A largely helical surface that mixes charged, polar and nonpolar side chains poses an awkward chemical problem, because a binder that covers it displaces water from all three. The site examined here, on a DUF732 domain-containing protein from Mycobacteriaceae, was of this kind, and the binder was an antibody Fv. All structures and effects on binding described below came from computational prediction, and none from laboratory measurement.

Target sequence: MAAAASATAEPFASGPGEQQYLAAVDQYLLRPRPTDDVVLKAGHQACQVRRSGGSSDDAKGIIWDTLEDGGSRRFSSAEVGSVVHVAVDNLCPEVGYP

Starting Fv: VH: EVQLVESGGGLVQPGGSLRLSCAASGFTLSDYKIHWVRQAPGKGLEWVAYIRGGRGFKSYADSVKGRFTISADTSKNTAYLQMNSLRAEDTAVYYCARELSRDDVPVRDEDVDGLAYWGQGTLVTVSS VL: DIQMTQSPSSLSASVGDRVTITCRASQSIFLSLAWYQQKPGKAPKLLIYSASNLQSGVPSRFSGSRSGTDFTLTISSLQPEDFATYYCQQLFTLRSTFGQGTKVEIK

Numbering runs sequentially along each chain and follows no antibody convention. Binder residues are marked VH or VL, and unmarked residues belong to the target.

The first round substituted R to A at position 55 of VH, in CDR-H2, where arginine lay against W64 and formed a salt bridge with E68. Introduced into the starting design, it produced a predicted loss in binding. The variant could not be placed reliably, but alanine presumably lacked the reach and charge for either contact.

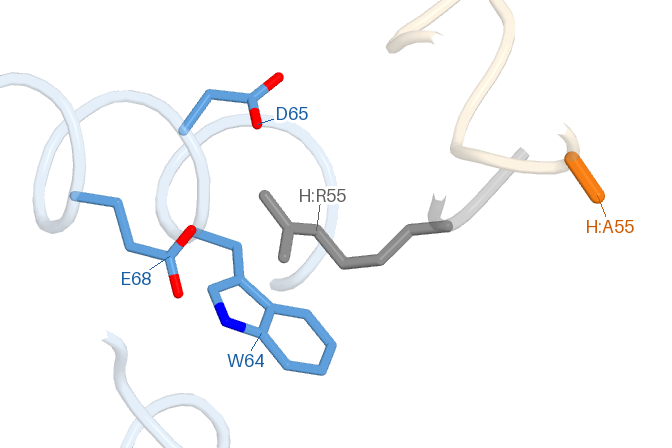
VH R to A at position 55, overlaid on the earlier pose near W64, D65 and E68, with the old side chain gray, the new one orange and target residues blue. Throughout, dashed lines are the polar contacts of just the one model drawn; the text follows the consensus of the predictions, so the two can differ.

Round 2 combined R to Y at position 55 of VH with F to N at position 30 of VL, whose CDR-L1 ring rested on F12 and H44. The modelled complex was likely much looser than with the best design so far. No dependable pose emerged. A charge and a nonpolar contact had been removed together, so neither substitution could be blamed alone.

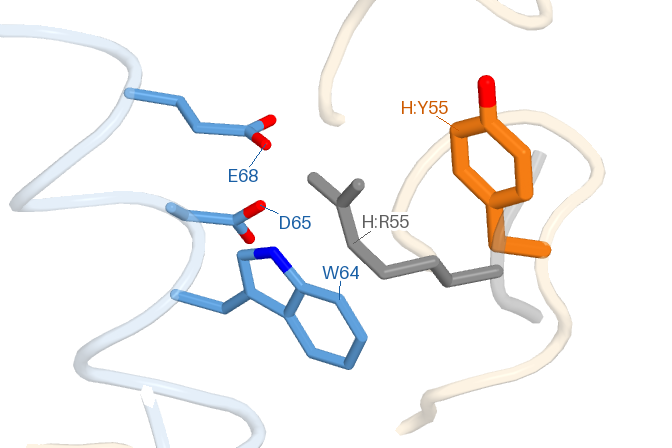
VH R to Y at position 55, overlaid on the earlier pose near W64, D65 and E68.

Round 3 substituted S to L at position 32 of VL, a CDR-L1 serine hydrogen-bonded to K41. The prediction flagged a possible large loss of affinity. The pose was uncertain, but leucine has no hydroxyl and may have crowded the lysine.

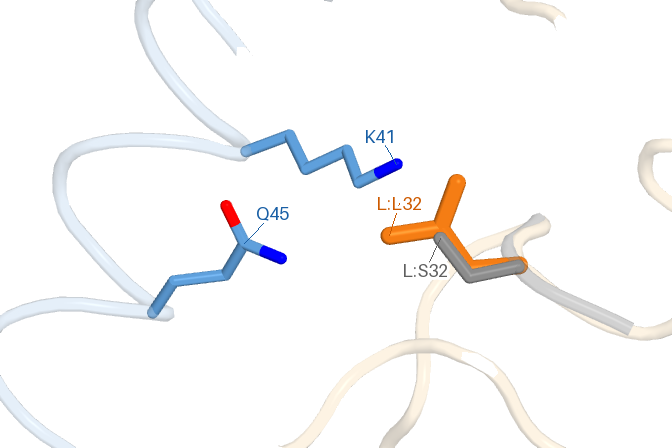
VL S to L at position 32, overlaid on the earlier pose near K41 and Q45.

Round 4 substituted F to E at position 92 of VL, in CDR-L3. The phenylalanine lay across K41, H44, Q45 and Q48, and its backbone hydrogen-bonded to Q45. The change produced a large predicted loss in binding. No trustworthy pose was obtained. Despite the nearby lysine, a carboxylate was probably a poor replacement for a broad packing surface.

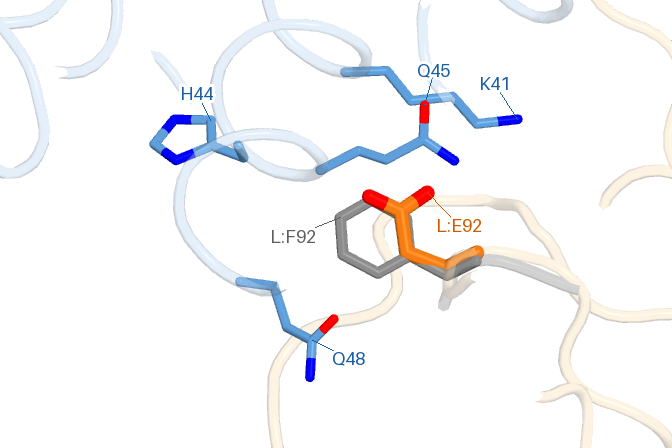
VL F to E at position 92, overlaid on the earlier pose near K41, H44, Q45 and Q48.

Round 5 substituted F to G at position 57 of VH, where the CDR-H2 ring covered G61. The complex was predicted to be much looser, and its arrangement remained uncertain. A helical glycine leaves a shallow patch that a ring can fill, and removing the ring plausibly left it bare.

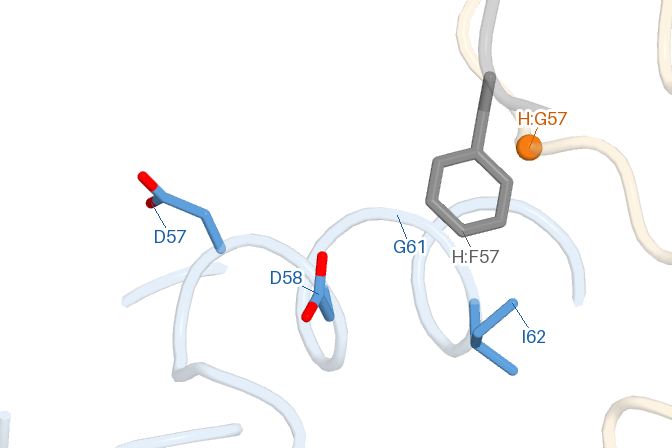
VH F to G at position 57, with D58, G61 and I62.

Round 6 paired D to G at position 109 of VH, in CDR-H3, with L to D at position 91 of VL, in CDR-L3. The aspartate had only grazed T35, V38 and the G70 to S72 loop, and the leucine had only grazed Q45. The prediction flagged a possible affinity gain, and both were carried forward. In a shifted pose, VH G109 formed backbone-to-backbone hydrogen bonds with T35 and G70, while the VL D91 backbone bonded to K41. VH F57 also gained contact with I62, and VH D111 came near D37. Glycine may have let the loop approach more closely, although the two contributions were not separated.

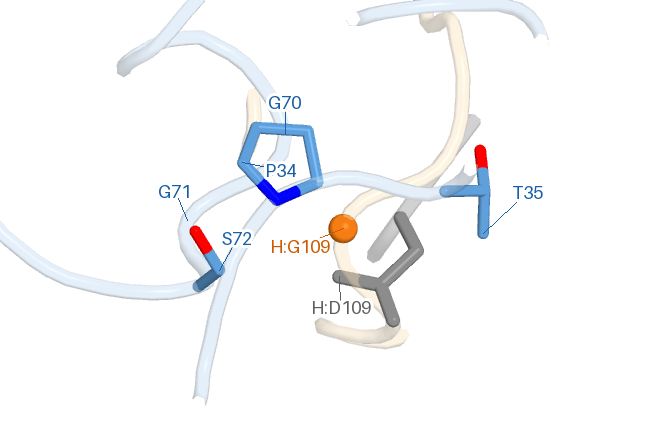
VH D to G at position 109, with T35, G70, G71 and S72.

Round 7 substituted D to N at position 111 of VH. This CDR-H3 aspartate formed a salt bridge with K41 but sat close to the like-charged D37. The substitution produced a predicted gain in binding and was kept. Asparagine gave up the salt bridge and hydrogen-bonded to D37. Relief of repulsion probably outweighed the lost ion pair, particularly as VH D113 could still pair with K41.

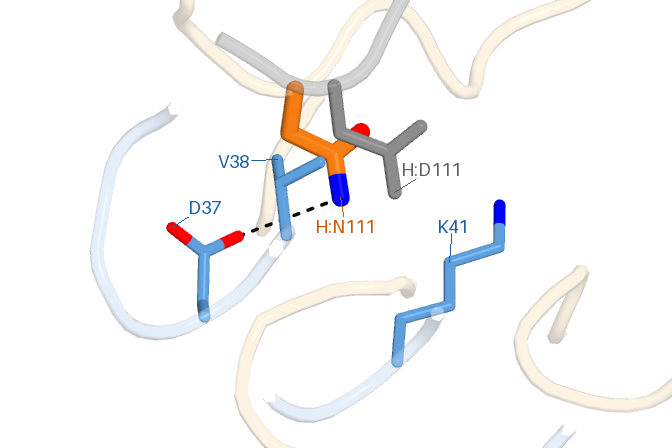
VH D to N at position 111, with D37, V38 and K41.

Round 8 combined F to M at position 30 of VL, whose ring now touched L40, with L to F at position 94 of VL. That CDR-L3 leucine contacted Q45, Q48 and I62, with a backbone hydrogen bond to Q48. The modelled complex was likely much looser than with the best design so far. Methionine reached F12 and L40, while phenylalanine touched Q48, V49 and I62. The Q45 contact and the bond to Q48 disappeared, as did the VH N111 bond to D37, but this pair alone could not apportion the cost.

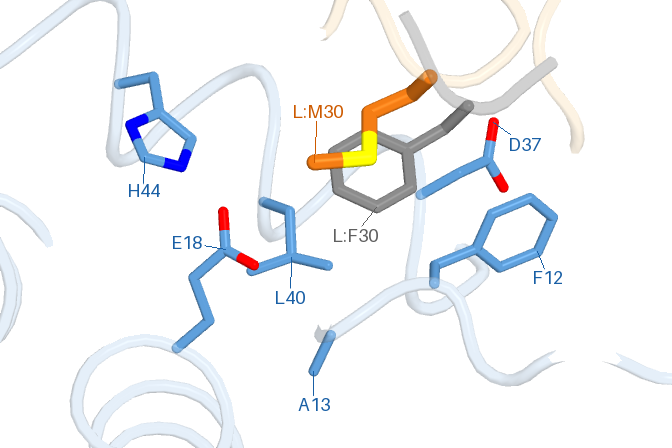
VL F to M at position 30, with F12, D37, L40 and H44.

Round 9 substituted L to N at position 31 of VL, a CDR-L1 leucine resting against D37. The calculation pointed to a possible loss of affinity. Asparagine touched F12 and hydrogen-bonded to D37, but VH N111 lost its own bond to that residue. One polar contact had apparently displaced another, at the expense of the leucine's packing.

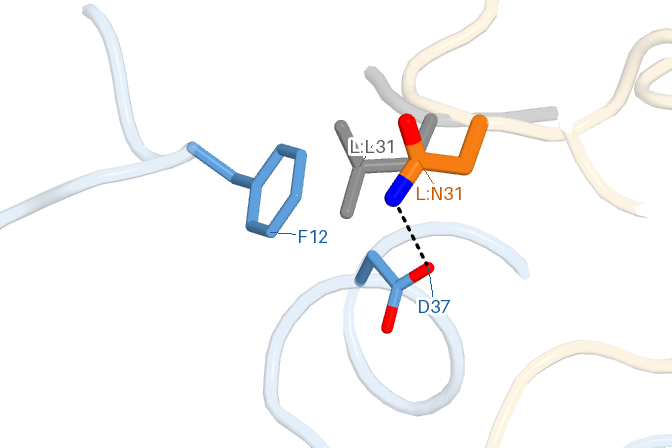
VL L to N at position 31, with F12 and D37.

Round 10 tested L to F at position 94 of VL alone, replacing the leucine that spanned Q45, Q48 and I62. It produced a predicted loss in binding. The ring again touched Q48, V49 and I62 while losing Q45 and the backbone bond to Q48, suggesting that its shape fitted less well.

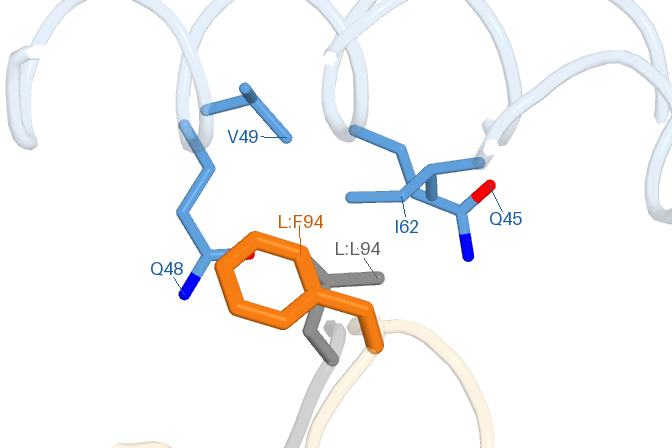
VL L to F at position 94, with Q45, Q48, V49 and I62.

Round 11 substituted F to W at position 92 of VL, which then lay on K41 and H44 and bonded through its backbone to Q45. The complex was predicted to be much looser. Tryptophan additionally reached L40, but the Q45 bond was lost, along with the VH N111 bond to D37. The larger ring probably disturbed a close fit.

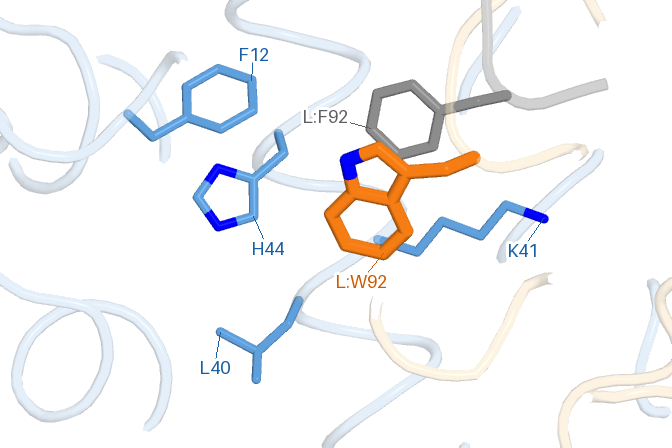
VL F to W at position 92, with L40, K41 and H44.

Round 12 substituted R to E at position 52 of VH, a CDR-H2 arginine salt-bridged to D65 and D69. The prediction flagged a possible large loss of affinity. Glutamate still touched D65, so the likely cause was the exchange of two attractions for a repulsion.

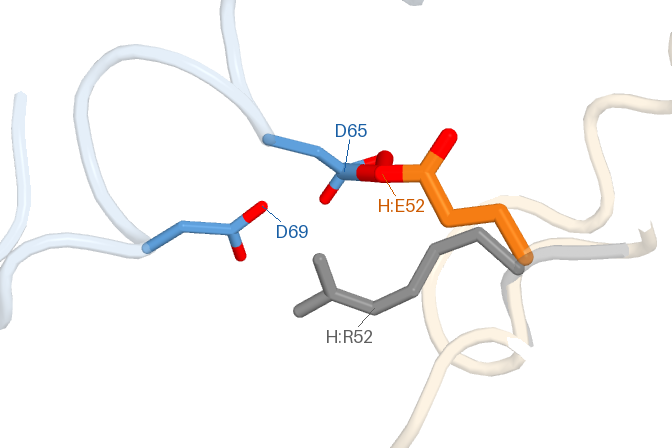
VH R to E at position 52, with D65 and D69.

Round 13 substituted L to K at position 94 of VL, again replacing the leucine against Q45, Q48 and I62. It produced a large predicted loss in binding. Lysine retained only I62, and the pose shifted, taking VH F57 off I62 and VH R102 off G70. A flexible, charged chain seemed unable to hold this loop against the glutamines.

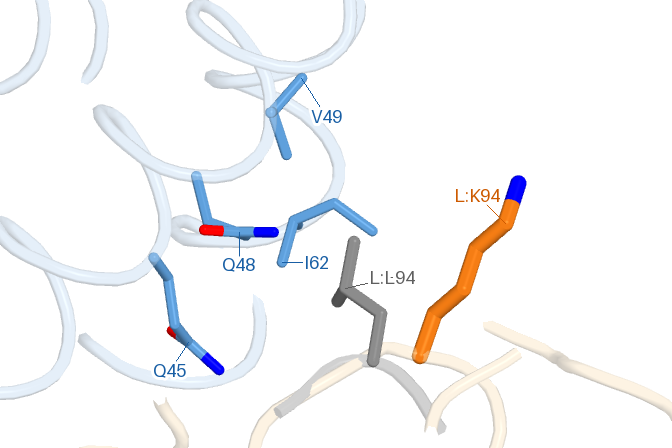
VL L to K at position 94, with Q45, Q48, V49 and I62.

Round 14 combined R to M at position 55 of VH, then resting on G61 and W64, with D to S at position 91 of VL, whose backbone bonded to K41. The modelled complex was likely looser than with the best design so far. Serine preserved that bond, whereas methionine merely brushed G61 and D65. VH K33 gained salt bridges to D65 and D69, apparently without compensating. Lost packing or either lost charge could have been responsible.

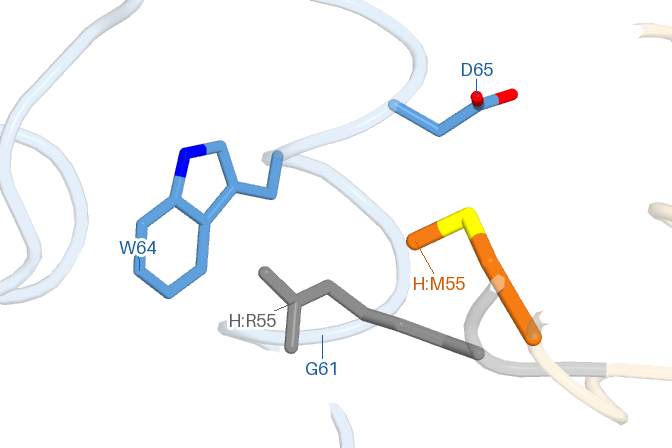
VH R to M at position 55, with G61, W64 and D65.

Round 15 tested F to M at position 30 of VL alone, replacing the ring against L40. The prediction suggested little or no effect on affinity, and phenylalanine was retained. Methionine contacted F12, D37 and L40, presumably supplying comparable nonpolar surface. Its pairing with VL F94 had nevertheless fared worse than either substitution alone.

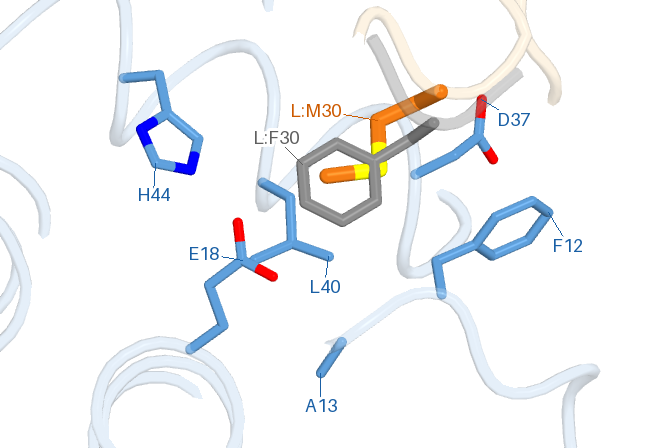
VL F to M at position 30, with F12, D37, L40 and H44.

Round 16 substituted L to N at position 94 of VL, exchanging the leucine on Q45, Q48 and I62 for a polar residue of similar size. It produced a large predicted loss in binding. As with lysine, only I62 remained in contact and the pose shifted. Size alone therefore seemed insufficient without nonpolar character.

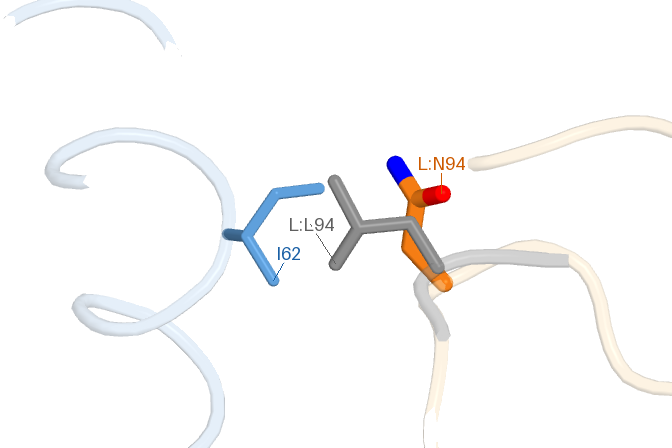
VL L to N at position 94 beside I62, with the old binder overlaid on the new pose.

Round 17 substituted S to L at position 28 of VL, a CDR-L1 residue with no consistent target contact. The modelled complex was likely about as tight as before, and serine stayed. Leucine only skimmed S14, probably too far out to bury useful surface.

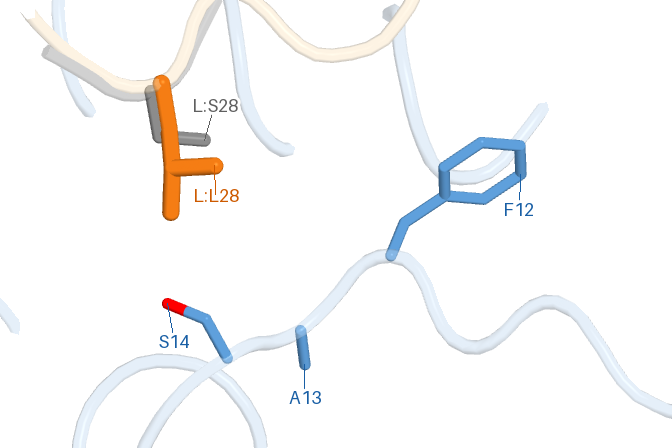
VL S to L at position 28, with F12, A13 and S14.

Round 18 substituted T to L at position 93 of VL, a CDR-L3 threonine in slight contact with Q45 and Q48. The prediction flagged a possible affinity gain, and the substitution was kept. Leucine lay against H44, Q45 and Q48 and formed a backbone hydrogen bond to Q45, although VL L94 lost I62. The longer nonpolar side chain probably covered helix surface that threonine had left open.

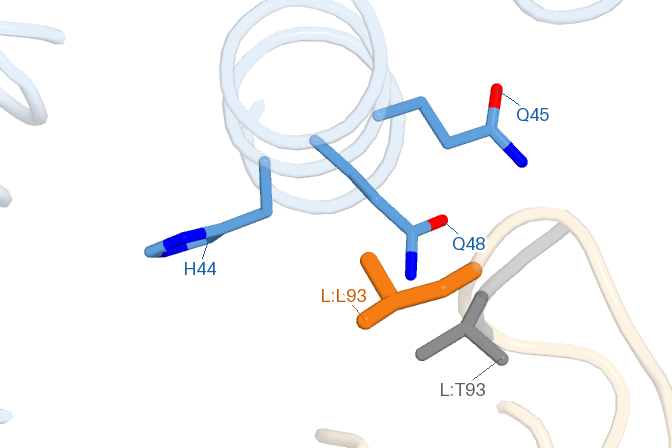
VL T to L at position 93, with H44, Q45 and Q48.

This design was the best overall, with a confidently modelled interface and predicted binding far better than at the start. It carried G109 and N111 in VH and D91 and L93 in VL.

Final Fv: VH: EVQLVESGGGLVQPGGSLRLSCAASGFTLSDYKIHWVRQAPGKGLEWVAYIRGGRGFKSYADSVKGRFTISADTSKNTAYLQMNSLRAEDTAVYYCARELSRDDVPVRGENVDGLAYWGQGTLVTVSS VL: DIQMTQSPSSLSASVGDRVTITCRASQSIFLSLAWYQQKPGKAPKLLIYSASNLQSGVPSRFSGSRSGTDFTLTISSLQPEDFATYYCQQDFLLRSTFGQGTKVEIK

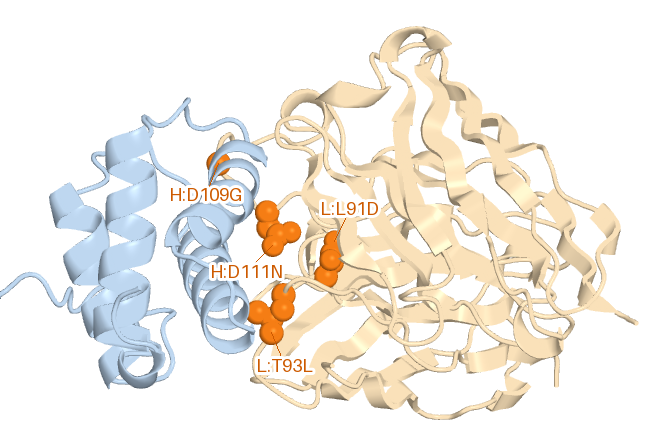
The whole final complex, with the target pale blue, the binder pale orange and side chains differing from the start as orange spheres.

The predictions favored a binder that matched each part of this site separately. The helix bearing K41, H44, Q45 and Q48 was best covered by VL F92, L93 and L94, whose nonpolar side chains packed while their backbones bonded to the glutamines. VL position 30 accepted phenylalanine or methionine near F12 and L40, and position 31 preferred leucine to asparagine. The acidic D65, E68 and D69 suited VH R52 and R55, with VH F57 covering the helix nearby. In CDR-H3, the favored arrangement placed VH G109, adopted together with VL D91, against T35 and G70, a neutral VH N111 beside D37, and VH D113 opposite K41.

The predictions disfavored acids facing D37 or D65, bulk at VL position 32, larger side chains at VL positions 92 and 94, and charged or polar replacements at those two positions. They also disfavored stripping the side chains from VH positions 55 and 57. Added contacts were of little predicted value when they displaced hydrogen bonds already in place.